# Substitutions in a Nanobody Modelled against Signal Peptidase I

The target was signal peptidase I from Gammaproteobacteria, possibly a single domain of it: MGLLAAIMLAVYLANPFGTASLDPRARLLGVALYKIPSRSMEPTLQQGDFILANAARYAFADPQVGDLVVFRFPPQRSIAYVKRIAGIPGDRVRIDGGRLYVNERPVTEPYLAQQALRQPESLRMAERTVPAGQYFMLGDNRDNSNDSRYWGYVPRADLVGRVFAVWYAEDTRRIGSVR

The starting binder was a nanobody (VHH): QVQLVESGGGLVQAGGSLRLSCAASGLTFSTYFTAWFRRAPGKEREFVAAITPGVGNTYYADSVKGRFTISRDHAKNTVSLQMNSLRPEDTAVYYCAASDPFSDINPRRPSDYDYWGQGTRVTVSA

Here is the predicted structure of the unmutated complex.
């Protein structure tokens, strides 16, 4: 009668995966689904793509530089964004000559290879140290992304999950795993 | 329908101060990404300052940092630009712009903003 519903409510409230999502599928099953509304993650994700995110991932592993994540936009948490982690707690992050450096090591960013970066904030960003418990986000479409360069860091509690697949795309050849 | 109306422009001597205001109907600034741009005669629109929805993080073009302050008044539904230590180079028409934060725009690029005011002229005399 009500026993299964009571157990599911208790698990939902406990939020054992620690996801920022309020969706029962994320909290109970560890799966979050989103439609991509913008071009900020091109070429990795296209506008109109439907994606899958592992909302349980960060209960079992720490977020890493290069993870493609869904998170709640900290200035207005009713909005979900998708970006790539460019810095984890304690990292020193800077951009010089259009290249991302983390702790003075260049990061390989293959999604930039075909982009002619022109915006000043894509070409150079003075060094920032990522605060404890927070993450620095960048869009793959570097000139066309509203990300941490403009609005700052994302607390761990605002992370929904790690994106791992496109399950629908207009070009069906793009359906599958994504990194 | 969304309307943005700037006010507060005028003539001021170099070193002076001026405060621009942008009032909105049809949107609430606390839930929109808002920015000020300017256009000097014969030049392209130039980013000046922006404020995020929600908490209201602010950021500025290098040319105005330390001299200009963007702010938002929730009660009046206005965004303001306080301009101090004005220089003749600041002479331009100043525009208020807003965009739905779901659009995930480049906040420094004028073509990414959905809504624009008519502009208010600022003239800084030497």
């Amino acid at each position: 009668m009500g026993l299964l519903a009571a157990i599911m409510l208790a698990v939902y409230l406990a939020n054992p995966f620690g996801t920022a999502s309020l969706d029962p599928r994320a909290r109970l099953l560890g799966v979050a689904l989103y439609k991509i509304p913008s071009r900020s993650m091109e070429p990795t994700l296209q506008q109109g793509d439907f994606i899958l995110a592992n909302a349980a991932r960060y209960a079992f592993a720490d977020p890493q530089v290069g993870d493609l994540v869904v998170f709640r936009f900290p200035p207005q948490r009713s909005i979900a964004y998708v970006k790539r982690i460019a810095g984890i707690p304690g990292d020193r992050v800077r951009i010089d000559g259009g290249r991302l450096y983390v702790n003075e090591r260049p990061v390989t960013e293959p999604y930039l290879a075909q982009q002619a970066l022109r915006q000043p904030e894509s070409l150079r960003m003075a060094e920032r140290t990522v605060p404890a418990g927070q993450y620095f986000m960048l869009g793959d479409n570097r000139d066309n992304s509203n990300d941490s360069r403009y609005w700052g860091y994302v607390p761990r509690a605002d992370l929904v999950g790690r994106v791992f697949a496109v399950w629908y795309a207009e070009d069906t050849r793009r359906i599958g795993s994504v990194r | 329908q969304v309307q943005l109306v700037e006010s507060g422009g005028g003539l001021v001597q170099a070193g002076g101060s001026l405060r621009l205001s942008c009032a909105a109907s049809g949107l609430t600034f606390s839930t929109y990404f808002t920015a000020w741009f300017r256009r000097a005669p014969g030049k392209e629109r130039e980013f000046v300052a922006a404020i995020t929805p929600g908490v209201g993080n602010t950021y500025y073009a290098d040319s105005v940092k330390g001299r200009f302050t963007i702010s938002r008044d929730h009660a009046k539904n206005t965004v303001s630009l306080q301009m101090n230590s004005l220089r003749p180079e600041d002479t331009a028409v100043y525009y208020c712009a807003a965009s739905d934060p779901f659009s995930d725009i480049n906040p420094r690029r004028p073509s990414d903003y959905d809504y624009w005011g008519q502009g208010t002229r600022v003239t800084v005399s030497a």

Residues were numbered sequentially along each chain, without an antibody scheme. In the starting complex, the binder's CDR3 loop met a polar patch of the target (Ser38, Ser40, Lys83, Asp143, Asn144 and Asn146), along with Ile79, Tyr81, Glu121 and Tyr150. CDR2 lay against the target's aromatic Phe73, Tyr150 and Trp151. All structures and changes in binding came from computation, not measurement. Each mutant was built from and compared with the baseline, the best design up to that point.

## 1. Thr52→Leu, Asn106→Leu and Arg108→Val

Once these substitutions were introduced, the predicted interaction weakened. Binder Asn106 had hydrogen-bonded to the target's Asp143 backbone, and Arg108 had formed a salt bridge with target Glu121. Aliphatic side chains can do neither, but the mutant could not be placed reliably, so the cause remained uncertain.

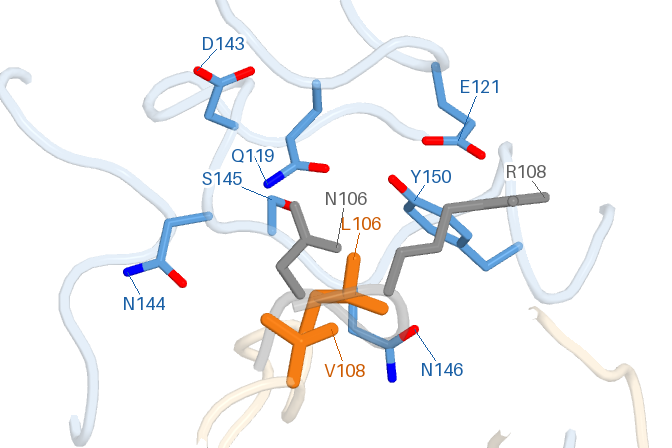
Asn106→Leu and Arg108→Val, with old side chains gray, new ones orange and target residues, including Glu121 and Asp143, blue. Each close-up shows one of several predicted models, with close polar atoms joined by dashes; the discussion ignores those that don't recur across predictions.

## 2. Phe102→His and Ser103→Glu

This pair greatly strengthened the predicted interaction and became the baseline. Whereas serine had only grazed target Ser38, Glu103 hydrogen-bonded to the target's Ser38, Ser40 and Val82 backbone and rested against Pro37 and Tyr81. Its main chain also bonded to target Lys83 and Asn146.

Position 102 exchanged packing against target Ile79 for a backbone bond to Asn146, and binder Asp104 lost its links to target Ser38 and Lys83. A carboxylate long enough to reach several hydrogen-bond donors plausibly drove the gain, although neither substitution was tested alone.

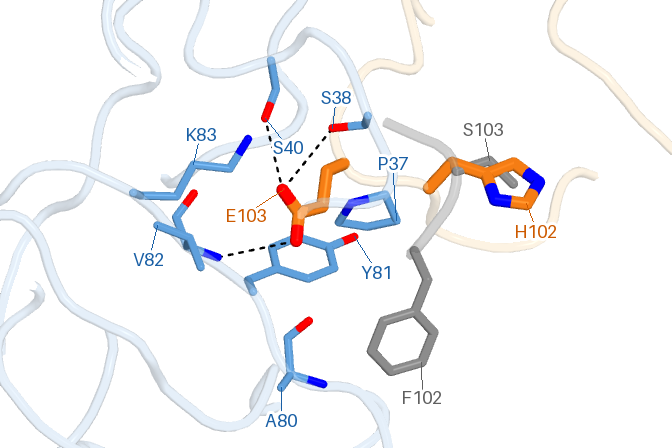
Ser103→Glu and Phe102→His near target Ser38, Ser40, Tyr81 and Lys83, with the old binder superposed on the new pose.

## 3. Val55→Ile and Tyr59→Phe

The modelled complex suggested that these substitutions tightened binding, and both were kept. Position 55 lost contact with target Trp151. Phe59 still lay against target Glu121 and Tyr150 but, lacking a hydroxyl, gave up the bond to the Arg149 backbone. Binder Arg108 gained packing against target Pro120, yet the contacts did not readily explain the improvement.

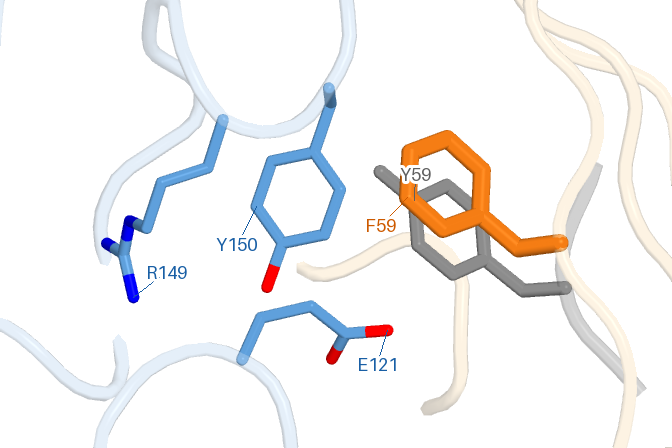
Tyr59→Phe beside target Glu121, Arg149 and Tyr150.

## 4. His102→Ala

According to the model, His102→Ala strengthened the interface, and it was carried forward. Histidine had bonded to target Tyr81 and Asn146 through its backbone alone, and alanine kept the Asn146 bond, suggesting that the ring was dispensable. Elsewhere, binder Phe33 met target Phe73, and binder Thr52 and Ile55 engaged target Pro75 as CDR2 shed some contacts with target Tyr150.

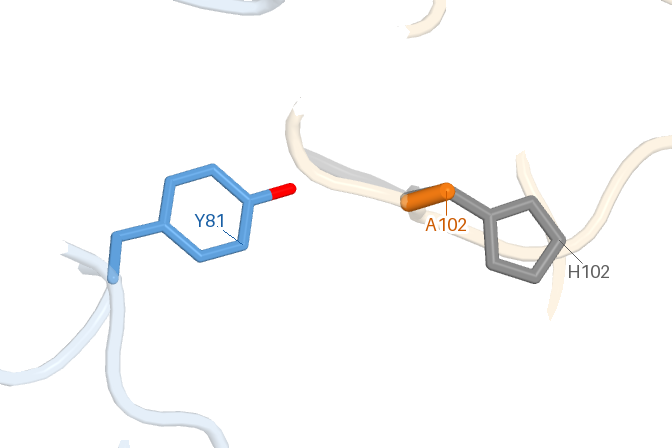
His102→Ala beside target Tyr81.

## 5. Arg109→Ser

With Arg109→Ser, predicted affinity fell sharply. Arginine had hydrogen-bonded to the target's Asn144 and Asp143 backbone, whereas the short serine made no lasting contact. Binder Ile55 also detached from target Pro75, so the penalty may have reflected a wider shift in this baseline's pose.

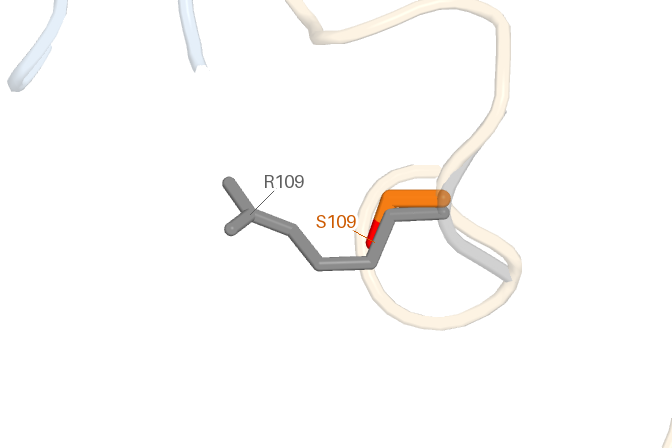
Arg109→Ser, with the old binder superposed on the new pose and no target residue near enough to draw.

## 6. Pro53→Gly and Arg108→Asn

Once this pair was introduced, the computed interaction weakened. Arg108, which in this baseline leaned on target Tyr150, gave way to an asparagine that scarcely reached it. Position 53 remained marginal, while binder Phe33 lost contact with target Phe73 and Asn146. Shorter reach at 108 or a more flexible CDR2 could have contributed.

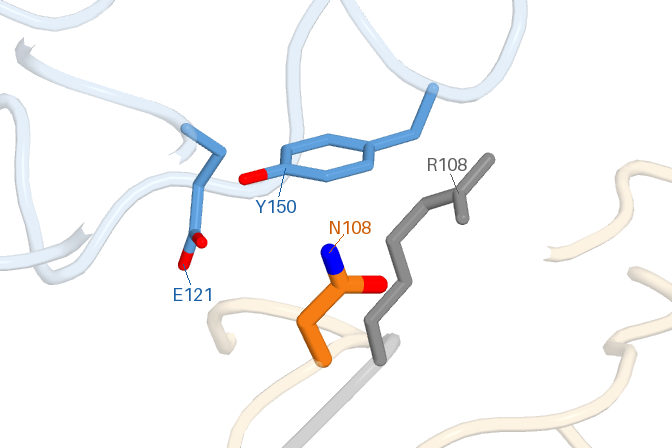
Arg108→Asn near target Glu121 and Tyr150.

## 7. Ile55→Leu, Glu103→Tyr and Arg108→Met

The main finding for this combination was a much weaker predicted interaction. Leu55 and Met108 preserved the contacts with target Pro75 and Tyr150, respectively. Tyr103, however, lost the glutamate's entire network and only brushed target Ser38, while binder Ala102 and Ile105 lost backbone bonds to target Asn146. The likeliest cause was a bulky ring unsuited to this polar site.

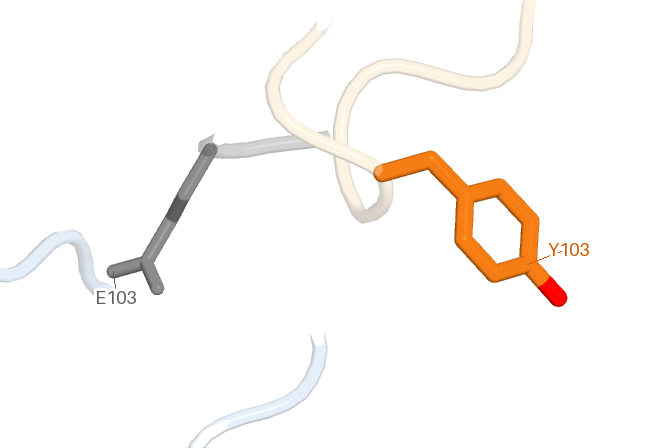
Glu103→Tyr, with the old binder superposed on the new pose and no target residue within drawing range.

## 8. Tyr32→Arg, Thr52→Ser and Phe59→Tyr

The modelled complex indicated tighter binding, and this mutant became the baseline. Position 52 moved from target Pro75 to Tyr150, where serine packed and hydrogen-bonded to the backbone. The restored Tyr59 regained the target's Glu121 and Arg149 backbone, while position 32 made no persistent contact before or after.

Binder Phe33 also joined target Tyr150, and binder Thr31 reached target Gln76, although Ile55 left target Pro75. A better fit around Tyr150 seemed a reasonable explanation, without singling out any substitution.

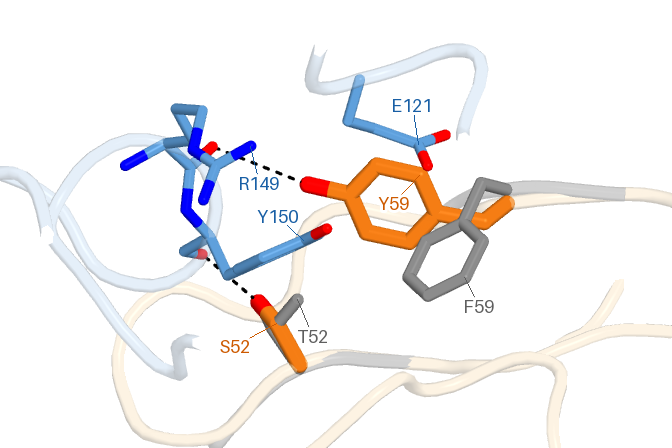
Phe59→Tyr and Thr52→Ser near target Glu121, Arg149 and Tyr150, with the old binder superposed on the new pose.

## 9. Arg108→Lys

The model indicated that Arg108→Lys weakened the interface. Lysine kept the salt bridge to target Glu121 but lost the packing against Pro120. Binder Tyr59 and Asn106 also lost contacts with target Arg149 and Gln119, respectively. Positive charge alone therefore appeared insufficient, perhaps because arginine's broad guanidinium group also supplied packing surface.

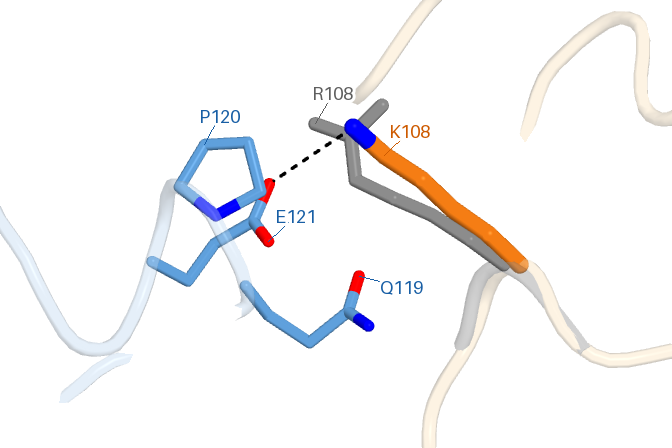
Arg108→Lys beside target Gln119, Pro120 and Glu121.

## 10. Pro101→Gly

When the binder was modified by Pro101→Gly, its predicted affinity held roughly steady, and the baseline was retained. Glycine lost proline's packing against target Phe73 and Ile79 but kept the backbone bond to Tyr81. Either that packing mattered little, or other changes, such as a new backbone bond between binder Ile105 and target Ser145, compensated.

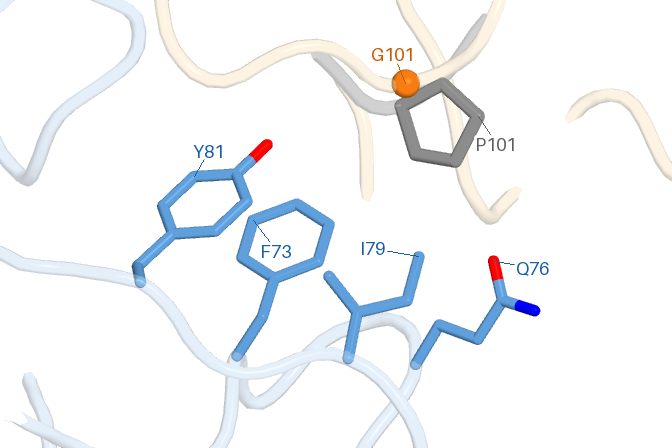
Pro101→Gly near target Phe73, Ile79 and Tyr81.

## 11. Pro101→Ser

Once Pro101→Ser was introduced, the predicted interaction persisted essentially unaltered, so proline stayed. Serine likewise gave up the hydrophobic packing and kept the backbone bond to target Tyr81, adding a hydrogen bond to Gln76. Together, glycine and serine suggested that the main chain mattered more here than the ring.

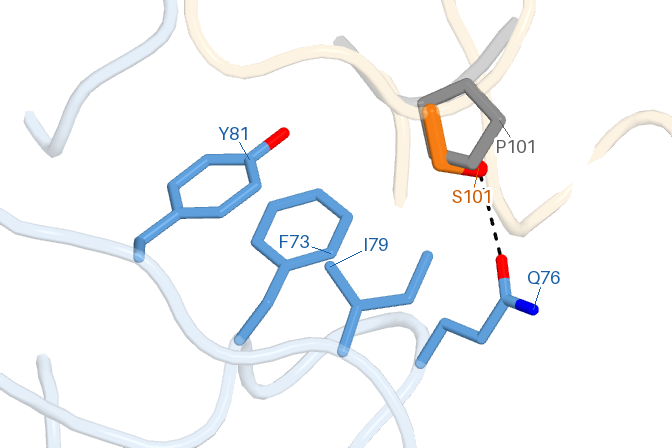
Pro101→Ser near target Gln76, Ile79 and Tyr81.

## 12. Thr31→Ser and Arg109→Ala

This pair left the computed interaction about the same and was not adopted. Ser31 added a hydrogen bond to target Gln76 and packing against Pro75. Ala109 lost the bond to target Asn144 but also removed a positive charge near target Arg39. Those offsets, or the changed baseline, might explain why losing Arg109 was tolerated here, unlike in mutant 5.

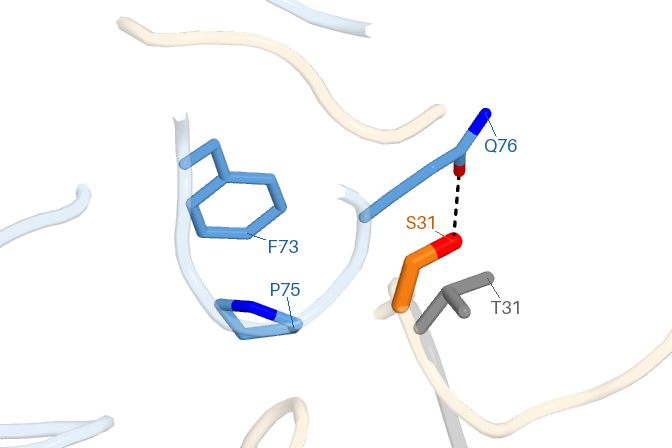
Thr31→Ser near target Phe73, Pro75 and Gln76.

## 13. Ile55→Met and Asn106→Tyr

Relative to the baseline, these substitutions loosened binding in the modelled complex. Met55 kept isoleucine's contact with target Trp151 and added Gly152, while position 106 moved from target Gln119 to Asn144 and Tyr150. Binder Asn57, Tyr59 and Ala102 lost hydrogen bonds, but Thr31 and Asp104 gained others, so the contacts gave no clear explanation.

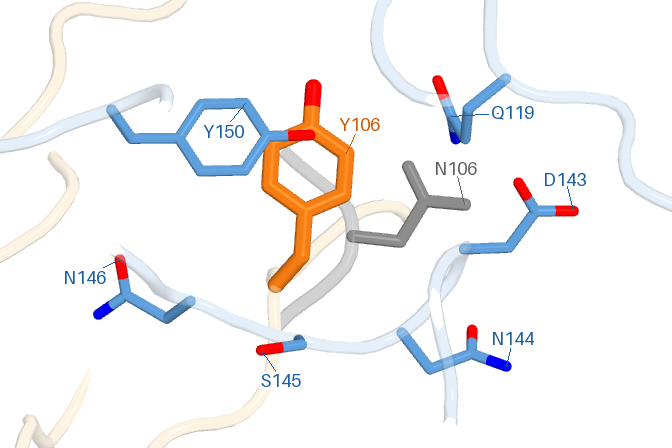
Asn106→Tyr near target Gln119, Asn144 and Tyr150.

## 14. Ser52→Ile, Ile105→Asn and Pro107→Glu

In the model, this combination severely weakened the interface. No dependable binding geometry emerged, leaving the new contacts unknown. Ser52 and Pro107 had both rested against target Tyr150, whereas Ile105 had only skimmed the target's Asp143–Asn146 loop. Bulk at 52, or a charge replacing the rigid proline, may have disrupted the fit around Tyr150.

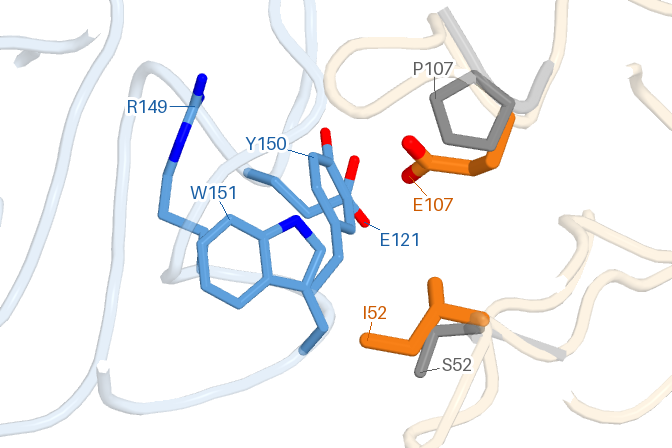
Ser52→Ile and Pro107→Glu near target Glu121, Tyr150 and Trp151, with the mutant superposed on the earlier design's pose.

## 15. Pro101→Leu and Glu103→Leu

With both leucines in place, predicted affinity fell steeply. Leu103 preserved packing against target Pro37 and Tyr81 and the backbone bond to Asn146, but lost the bonds to Tyr34, Ser38, Ser40, Val82 and Lys83. Leu101 retained only target Ile79, losing Phe73 and the backbone bond to Tyr81. Packing apparently could not replace hydrogen bonding, although either substitution could have contributed.

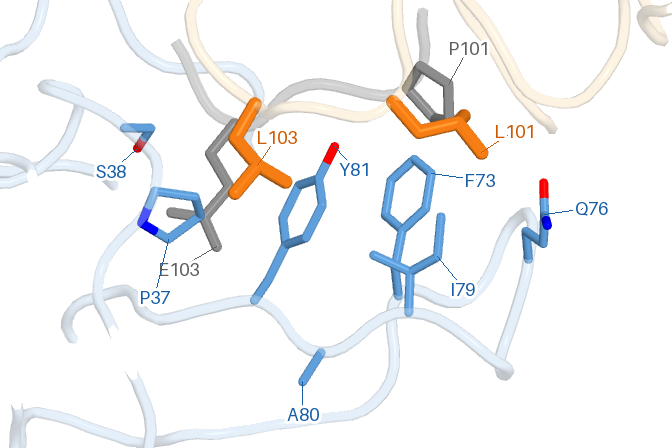
Glu103→Leu and Pro101→Leu near target Pro37, Ser38, Ile79 and Tyr81.

## 16. Thr31→Met and Asp104→Gln

After these substitutions, the predicted interaction remained much the same, and neither was kept. Met31 extended its packing from target Gln76 to include Pro75. Gln104 lost the salt bridge to target Arg39, kept the bond to its backbone and traded packing against Ser38 and Ser40 for Asn144. A negative charge at 104 thus seemed dispensable, unless Met31 masked its loss.

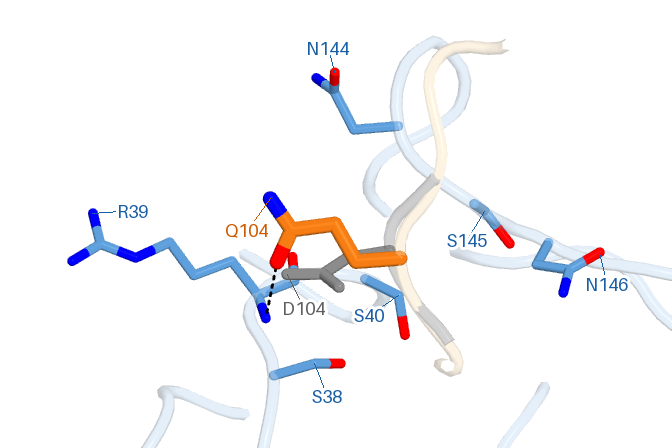
Asp104→Gln near target Ser38, Arg39, Ser40 and Asn144.

## The resulting design

Mutant 8 was the best design overall, with a confidently modelled interface and far better predicted binding than the start. It carried Tyr32→Arg, Thr52→Ser, Val55→Ile, Phe102→Ala and Ser103→Glu, position 59 having returned to tyrosine.

Its sequence was: QVQLVESGGGLVQAGGSLRLSCAASGLTFSTRFTAWFRRAPGKEREFVAAISPGIGNTYYADSVKGRFTISRDHAKNTVSLQMNSLRPEDTAVYYCAASDPAEDINPRRPSDYDYWGQGTRVTVSA

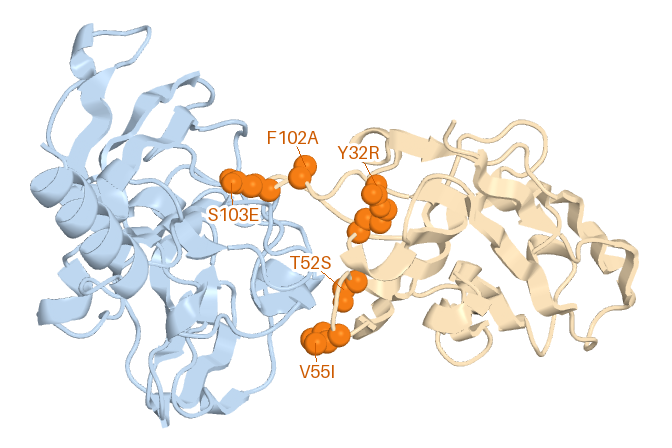
The final complex, with the target pale blue, the binder pale orange and side chains differing from the start as orange spheres.

## What the predictions favored

The predictions favored a glutamate at binder position 103, accepting hydrogen bonds from the target's Tyr34, Ser38, Ser40 and Val82 backbone. Beside it, a small alanine suited position 102, which, like 101, bonded to target Tyr81 through its main chain. A second cluster surrounded target Tyr150 and Glu121, served by the binder's small, polar Ser52, aromatic Phe33 and Tyr59, rigid Pro107 and Arg108, which was preferred even over lysine.

Binder positions 31 and 104 tolerated the changes tried, and 101 accepted small residues, whereas the cost of removing Arg109 depended on context. The predictions argued against tyrosine or leucine at 103, large aliphatic residues at 52 and bulky hydrophobic residues at 106, although each of these was tested only alongside other substitutions.